# Changes to an antibody Fv against a CheY-like domain

The target is a CheY chemotaxis protein or CheY-like receiver domain from Hyphomicrobiales: MISSSTGIILVVEDEPILRMVMSDQLGDLGFTTIEAEDASAALPVLAGDLPIALMITDVELPGMDGRALAERALALRPSLGILFSTGDVAGIRLWPGFDPATMQAIGKPFEVKDLVAAMTALIKQPLEAAGEGQ

The starting Fv, with heavy (H:) and light (L:) chains each numbered sequentially, is: VH: EVQLVESGGGLVQPGGSLRLSCAASGFDFDGSFMHWVRQAPGKGLEWVAYIFVGLDRKYYADSVKGRFTISADTSKNTAYLQMNSLRAEDTAVYYCARQDFYYGDVPTGIQYWGQGTLVTVSS VL: DIQMTQSPSSLSASVGDRVTITCRASQSIIHRLAWYQQKPGKAPKLLIYSAFNLQSGVPSRFSGSRSGTDFTLTISSLQPEDFATYYCQQKYSTRRTFGQGTKVEIK

A model of the two together, with the target as the first chain:
């Protein structure tokens, strides 16, 4: 069973091609995405009223990095899931602000099945309910 | 090397049923997007359905919804298209195709296609 | 469903010509459009994904662009192997739709 009010995913990625690719893939899984190239584009979305189920953010962003962004996002939305996309998974897991109750990390490069597994751990509703089915 | 081999096409009467198979090799079938795309003789491409293997996420074109069922068997690395209540307008070459995703340096379009299998629906 | 209106339906061109093919979506699809090439008797081949990005192994003479709901495939200098039919496909909706195709023929 799908709820149309769930499944908005905020994608924060400064590389345009990577941002487009992530958004395309999430759309293929049935999610609505909002793209942001950096924290300054992401924060107004997080401060607004849209039902954001998950933020996927690169760690290395220009200006405010993904860790600082995640802290601000959780201040605005305490139950928001945060998925870090990074080349250094070990580094993000050693970060003192990393909270496995709301955060996961996935190592670039990754496959769709790895993305789905990480998202399932963060989104409290079953992903498989989004399809039309038959 | 990615390979997709369709089978199960043939001649069938209107109202009949047919099951197409797509045997896949050379990639991790579990966690793949598998598509069926058809092309009537002399006509353009028509997307039919896709499934994300590993979740029960299936999507259909309006023209086939309720009549066709896409499925996958990960133990056999095979996708299927069950076609029921066939009509003359379902006559086409049916392609099995794979959409890949590998975040970092791989595109999201349909990169791999089989050679197609012909389905002819005529009385 | 999202309608993709492709134009022209066919064109004739010579080797070396600049060729432009347009695809218009019936609604915003952001960048979620792909371009495919198909030669007679063959399966389609992906050229462009996400409206702009060249698939690996596709020559740099191919490019994609977007203005609102209008998408363009450009071949900067047509080669003999480029005589084919070209299709756009929107990926915005989980229910995909193709354009009707553009046949590029030798003049």
């Amino acid at each position: 069973m799908i709820s149309s009010s769930t499944g908005i995913i905020l994608v924060v990625e400064d590389e345009p091609i990577l941002r487009m690719v992530m958004s395309d893939q999430l759309g293929d899984l049935g999610f609505t995405t909002i793209e942001a190239e950096d924290a300054s584009a992401a924060l107004p979305v997080l401060a607004g009223d849209l039902p954001i189920a998950l933020m996927i953010t690169d760690v290395e962003l220009p200006g405010m990095d993904g860790r600082a962004l995640a802290e601000r996002a959780l201040a605005l939305r305490p139950s928001l899931g945060i998925l870090f996309s990074t080349g250094d998974v070990a580094g993000i897991r050693l970060w003192p602000g990393f909270d496995p109750a709301t955060m996961q990390a996935i190592g670039k490069p990754f496959e769709v099945k790895d993305l789905v597994a990480a998202m399932t751990a963060l989104i409290k509703q079953p992903l498989e309910a989004a399809g039309e089915g038959q | 090397e990615v390979q997709l081999v369709e089978s199960g096409g043939g001649l069938v009467q209107p109202g009949g049923s047919l099951r197409l198979s797509c045997a896949a090799s050379g990639f991790d079938f579990d966690g793949s997007f598998m598509h069926w795309v058809r092309q009537a003789p002399g006509k353009g491409l028509e997307w039919v359905a896709y499934i994300f293997v590993g979740l029960d996420r299936k999507y259909y074109a309006d023209s086939v919804k309720g009549r066709f069922t896409i499925s996958a068997d990960t133990s056999k690395n095979t996708a299927y298209l069950q076609m029921n209540s066939l009509r003359a307008e379902d006559t086409a070459v049916y392609y099995c195709a794979r959409q890949d995703f590998y975040y970092g340096d791989v595109p999201t379009g349909i990169q791999y296609w089989g050679q197609g299998t012909l389905v002819t629906v005529s009385s | 469903d999202i309608q993709m209106t492709q134009s022209p339906s066919s064109l004739s061109a010579s080797v070396g010509d600049r060729v432009t093919i347009t695809c218009r979506a019936s609604q915003s699809i952001i960048h979620r459009l792909a371009w495919y090439q198909q030669k007679p008797g063959k399966a389609p081949k992906l050229l462009i994904y996400s409206a702009f990005n060249l698939q690996s192994g596709v020559p740099s003479r191919f490019s994609g662009s977007r203005s609102g709901t209008d998408f363009t495939l450009t071949i900067s200098s047509l080669q003999p192997e480029d005589f084919a039919t070209y299709y756009c496909q929107q990926k915005y909706s989980t229910r995909r739709t193709f354009g009707q195709g553009t046949k590029v023929e030798i003049k």

All structures and binding outcomes here are computational estimates, and none has been measured.

## L:R32T and L:K91N

Problem: L:Arg32 in CDR-L1 forms a salt bridge with target Asp24 and hydrogen-bonds to the Ser23 backbone, while L:Lys91 in CDR-L3 pairs with target Asp28. What do L:R32T and L:K91N do?

Solution: They are predicted to destabilize the complex greatly, so the starting design remains the parent sequence. No reliable pose emerges. Removing two positive charges beside an acidic helix is the likely cause, though their shares are unknown.

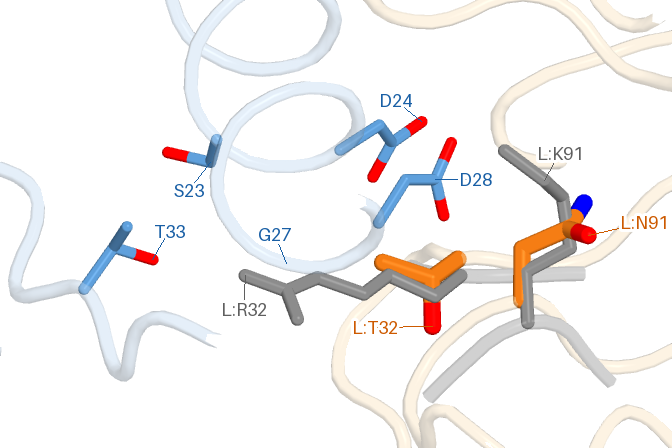
L:R32T and L:K91N are overlaid on the parent pose near target Asp24 and Asp28, with old side chains gray, new ones orange and target residues blue. The close-ups each come from a single predicted structure, whose polar contacts are dashed; the discussion ignores those that don't recur across predictions.

## H:Y59K and H:T108W

Problem: H:Tyr59 in CDR-H2 grazes target Asp28 to Gly30 and Glu132, and H:Thr108 in CDR-H3 rests on target Val21. How do H:Y59K and H:T108W fare?

Solution: Strong destabilization is predicted, and the parent sequence stays. The mutant cannot be placed confidently. Tryptophan may crowd the helix, or the tyrosine ring may matter more than its light contacts suggest.

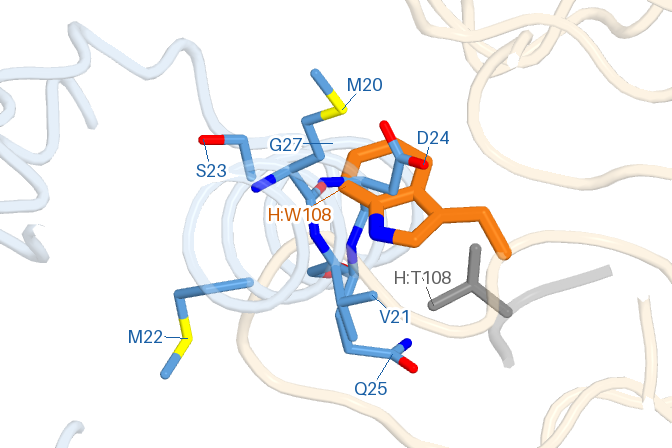
H:T108W is overlaid on the parent pose beside target Val21, Asp24 and Gln25.

## H:D30E and L:I30W

Problem: H:Asp30 in CDR-H1 only brushes target Lys113, as L:Ile30 in CDR-L1 does target Glu35. What follows from H:D30E and L:I30W?

Solution: Predicted stability is about the same, and neither change is kept. Neither new residue holds a steady contact, suggesting peripheral positions. Elsewhere, H:Asp28 loses its salt bridge to target Lys113, and H:Phe33 leaves target Gln25 and Val112.

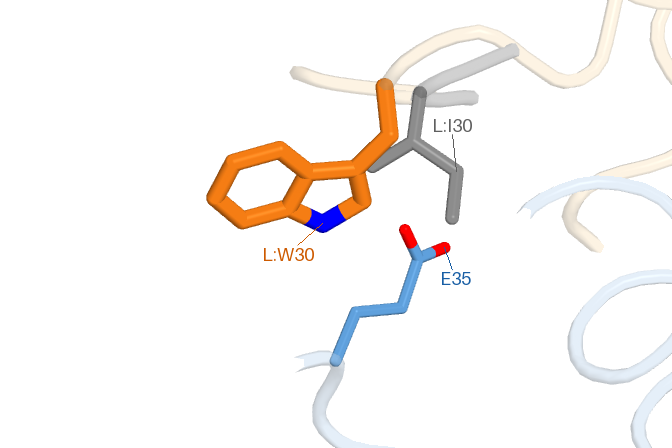
L:I30W is shown with target Glu35.

## H:Y59L and H:Y103H

Problem: H:Tyr103 in CDR-H3 hydrogen-bonds to target Glu13 and the Phe110 backbone, nestling among Leu18, Met22, Lys108 and Phe110. What if H:Y103H accompanies H:Y59L, at the lightly touching CDR-H2 tyrosine?

Solution: This mutant is predicted to destabilize the complex severely and is dropped. Its pose is uncertain. The smaller, more polar histidine probably suits this largely hydrophobic site poorly, although H:Tyr59 is also lost again.

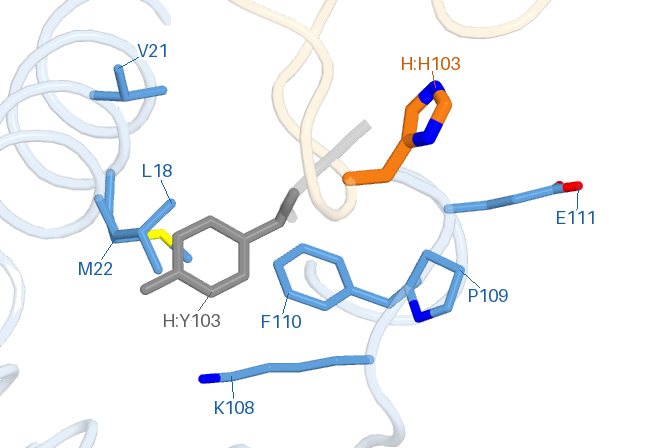
H:Y103H is shown with target Leu18, Met22, Lys108 and Phe110.

## H:M34I and L:S50N

Problem: H:Met34 in CDR-H1 has no steady target contact, while L:Ser50 in CDR-L2 touches target Met20 and hydrogen-bonds to Asp24. What comes of H:M34I and L:S50N?

Solution: The pair is predicted to stabilize the complex, and this mutant becomes the parent sequence. H:Ile34 stays off the target, and L:Asn50 merely skims Met20 and Asp24, so neither directly explains the gain.

Elsewhere, H:Leu55 and H:Phe101 gain target Leu29, and H:Phe101 reaches Leu115. This hydrophobic packing may outweigh losing the H:Asp28 bridge to target Lys113 and the H:Phe33 contacts with target Gln25 and Val112.

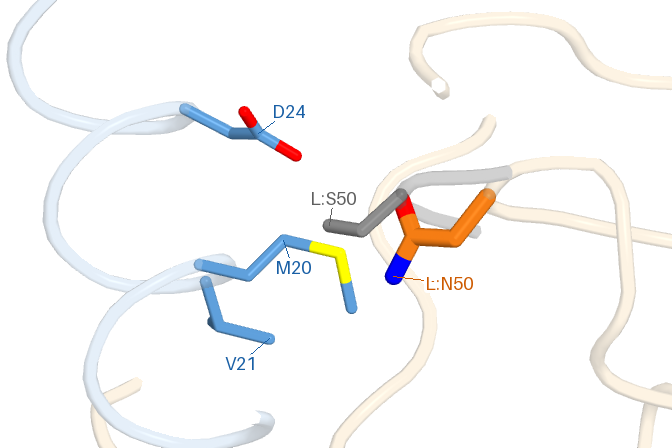
L:S50N is shown with target Met20, Val21 and Asp24.

## H:Y102G and L:Q55Y

Problem: H:Tyr102 in CDR-H3 now hydrogen-bonds through its backbone to target Gln25, and L:Gln55 in CDR-L2 makes no lasting target contact. How do H:Y102G and L:Q55Y affect the complex?

Solution: A large stabilization is predicted, and both enter the parent sequence. H:Gly102 keeps the backbone bond, while L:Tyr55 remains out of contact. H:Tyr50, H:Tyr59 and H:Tyr103 gain packing with target Asp28, Leu29 and Pro109, respectively. H:Tyr103 gives up target Glu13 and Met22, and H:Phe52 leaves target Val112. Glycine may let the loop settle more comfortably, but its effect is not isolated.

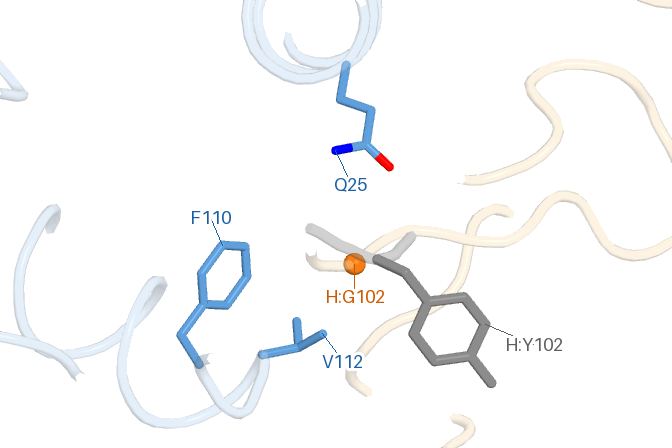
H:Y102G is shown with target Gln25, Phe110 and Val112.

## H:R57Q and H:G102E

Problem: H:Arg57 in CDR-H2 lies against target Leu29 and hydrogen-bonds to its backbone, while H:Gly102 bonds to target Gln25. What happens with H:R57Q and H:G102E?

Solution: The changes are predicted to destabilize the complex and are not adopted. H:Gln57 just grazes target Ile2 and Leu29, H:Glu102 has no steady contact, and the pose shifts. Contacts with target Val112 and Lys113 return, but packing around Asp28 and Leu29 is lost. Losing both hydrogen bonds plausibly loosens the hold on this helix.

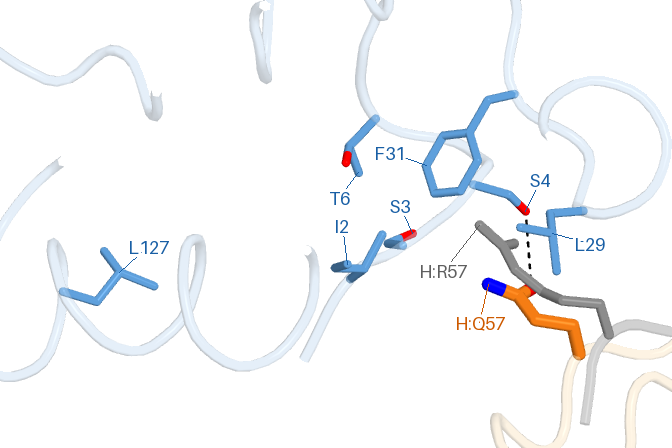
H:R57Q is shown with target Ile2, Leu29, Phe31 and Leu127.

## H:V53P, H:G54L and L:K91L

Problem: In CDR-H2, H:Val53 has no steady target contact and H:Gly54 scarcely reaches target Val116, while L:Lys91 still pairs with target Asp28. What do H:V53P, H:G54L and L:K91L bring?

Solution: Together they are predicted to stabilize the complex, giving a new parent sequence. H:Leu54 packs against target Val112, Lys113 and Val116, while H:Pro53 makes no steady contact. L:Leu91 only brushes target Asp28, and H:Tyr50 stops packing there. Covering the exposed valines is the likeliest benefit, and the L:Lys91 salt bridge appears dispensable in this setting.

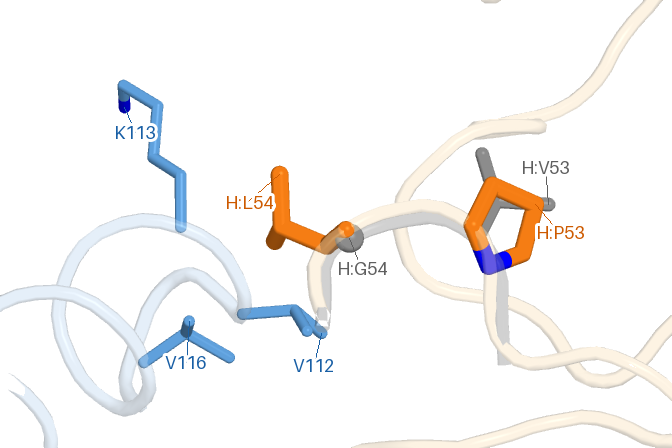
H:G54L and H:V53P are shown with target Val112, Lys113 and Val116.

## H:Y50R, H:G102Y and L:R95P

Problem: H:Tyr50 in CDR-H2 hydrogen-bonds to the backbone of target Asp28, H:Gly102 bonds to target Gln25, and L:Arg95 in CDR-L3 now lacks a steady contact. How do H:Y50R, H:G102Y and L:R95P perform?

Solution: The prediction is a sharp destabilization, leaving the parent sequence in place. No dependable pose is found. Earlier designs accommodated H:Tyr102, so losing H:Tyr50 or bending CDR-L3 with proline may matter more.

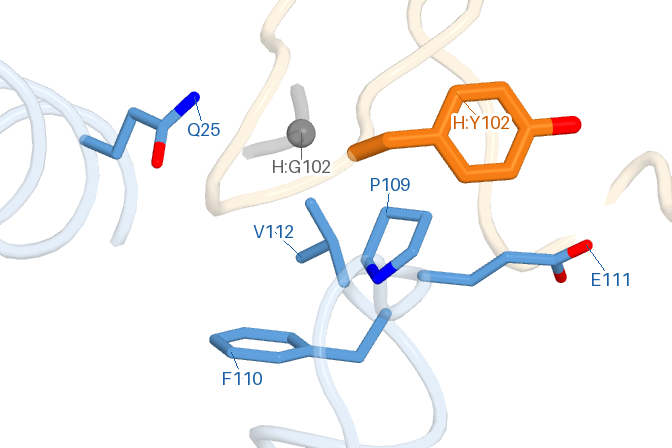
H:G102Y is shown with target Gln25, Pro109, Phe110 and Glu111.

## H:F33Y and H:L55D

Problem: H:Phe33 in CDR-H1 sits against target Asp28 and Leu29, and H:Leu55 in CDR-H2 contacts target Leu29, Val116 and Leu127. What is the effect of H:F33Y and H:L55D?

Solution: They are predicted to destabilize the complex heavily and are discarded. The model settles on no clear arrangement. Burying a carboxylate among hydrophobic side chains is probably costly, and the added tyrosine hydroxyl may also fit poorly.

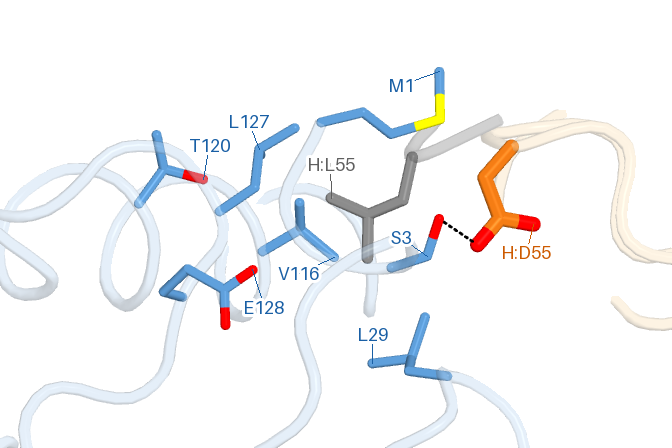
H:L55D is shown with target Leu29, Val116 and Leu127.

## H:D105T and L:R95P

Problem: H:Asp105 in CDR-H3 leans on target Ile17, while L:Arg95 holds no steady contact. Where do H:D105T and L:R95P lead?

Solution: Predicted stability falls steeply, so the parent sequence stands. The pose is unresolved, and the old contacts explain little. Both mutants carrying L:R95P fare badly, hinting at a distorted loop, but it is never tested alone.

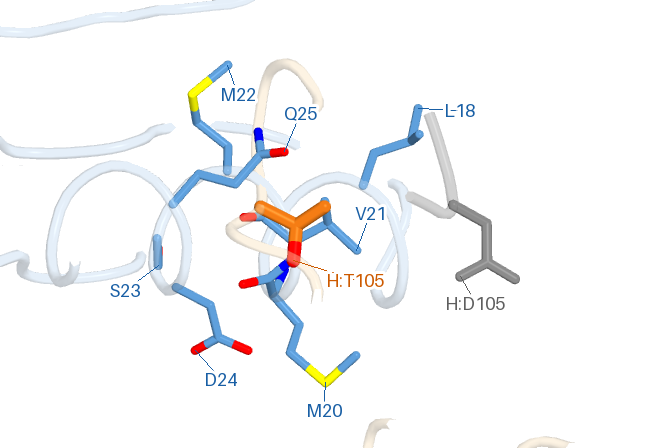
H:D105T is overlaid on the parent pose near target Leu18, Met20 and Val21.

## H:L55R, H:K58R and H:D105E

Problem: H:Leu55 occupies the hydrophobic patch around target Val116, H:Lys58 in CDR-H2 skims target Gly131 and Glu132, and H:Asp105 meets target Ile17. What results from H:L55R, H:K58R and H:D105E?

Solution: This mutant is predicted to destabilize the complex greatly and is set aside. Its placement is unreliable. Two changes preserve charge, making arginine in the hydrophobic patch the leading suspect, though H:Asp105 may also help shape its loop.

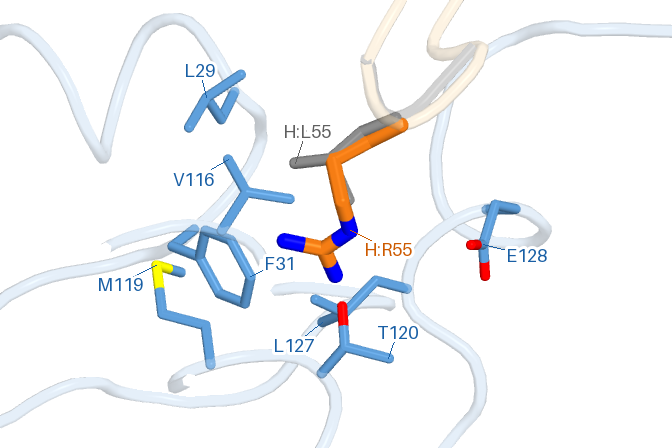
H:L55R is overlaid on the parent pose among target Leu29, Val116 and Leu127.

## H:Y50H and L:R32K

Problem: H:Tyr50 bonds to the backbone of target Asp28, and L:Arg32 now bridges both target Asp24 and Asp28. How does the complex respond to H:Y50H and L:R32K?

Solution: Severe destabilization is predicted, and neither change is retained. No convincing pose forms. Histidine may be too short for the backbone bond, and lysine may not span two carboxylates as arginine's broad guanidinium group can.

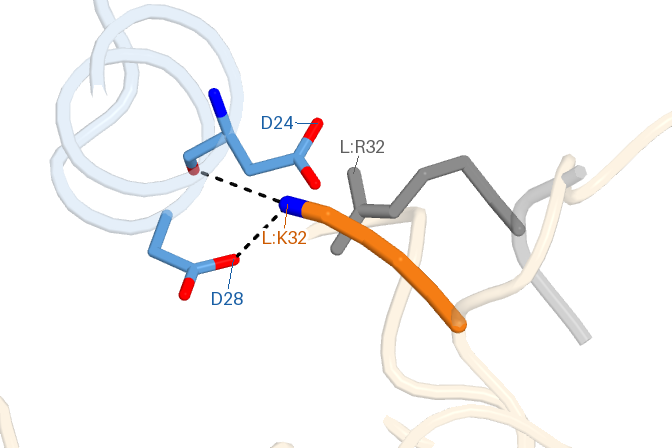
L:R32K is shown with target Asp24 and Asp28.

## H:L55K and L:H31Y

Problem: H:Leu55 contacts target Leu29, Val116 and Leu127, while L:His31 in CDR-L1 rests on target Met20 and Asp24, hydrogen-bonding to the latter. What do H:L55K and L:H31Y yield?

Solution: They are predicted to destabilize the complex strongly, and the parent sequence is unchanged. The binding geometry is left uncertain. Lysine again puts charge into the hydrophobic patch, a likely penalty, and the larger tyrosine may disrupt the bond to target Asp24.

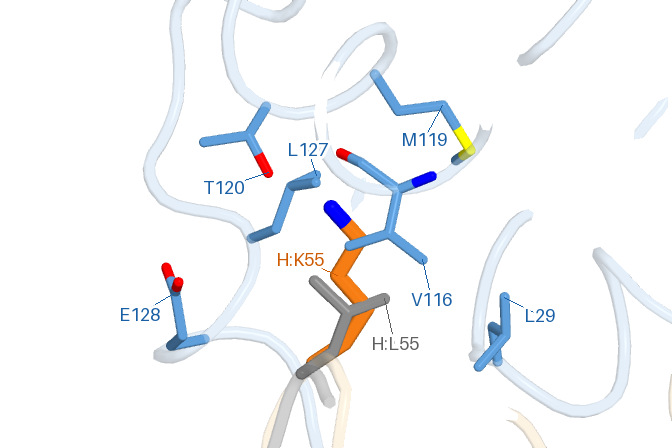
H:L55K is overlaid on the parent pose beside target Leu29, Val116 and Leu127.

## The resulting design and the target's preferences

The best design carries H:M34I, H:V53P, H:G54L, H:Y102G, L:S50N, L:Q55Y and L:K91L. Its interface is confidently modelled, and it is predicted to form a far more stable complex than the starting Fv.

Its sequence is: VH: EVQLVESGGGLVQPGGSLRLSCAASGFDFDGSFIHWVRQAPGKGLEWVAYIFPLLDRKYYADSVKGRFTISADTSKNTAYLQMNSLRAEDTAVYYCARQDFGYGDVPTGIQYWGQGTLVTVSS VL: DIQMTQSPSSLSASVGDRVTITCRASQSIIHRLAWYQQKPGKAPKLLIYNAFNLYSGVPSRFSGSRSGTDFTLTISSLQPEDFATYYCQQLYSTRRTFGQGTKVEIK

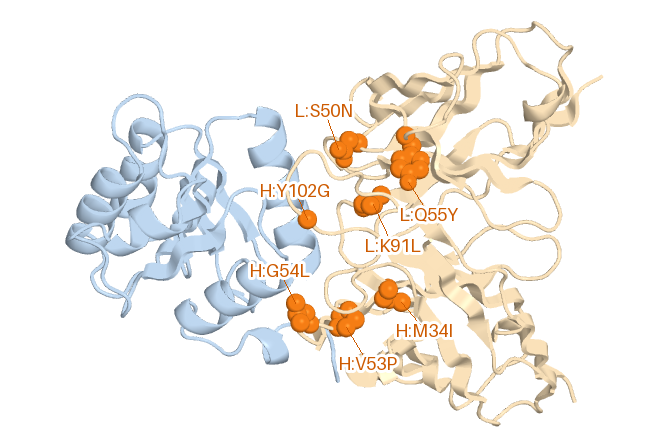
The whole final complex is shown with the target pale blue, the binder pale orange and the changed side chains as orange spheres.

The predictions favor hydrophobic cover over target Leu29, Val112, Leu115, Val116 and Leu127, supplied by H:Leu54, H:Leu55, H:Phe33, H:Phe52 and H:Phe101. They also favor positive charges and hydrogen-bond donors facing target Asp24 and Asp28, namely L:Arg32, L:Arg96, L:His31 and H:Gln99.

H:Tyr50, H:Arg57 and H:Tyr59 hold the target backbone at Asp28 and Leu29. In CDR-H3, the favored arrangement has a small H:Gly102 bonding to target Gln25 and an aromatic H:Tyr103 against target Lys108 to Phe110.

Because every mutant combines changes, individual verdicts remain inferences. The predictions argue most consistently against charge at H:55, and also against proline at L:95 and replacing L:Arg32, H:Tyr50, H:Tyr59 or H:Asp105.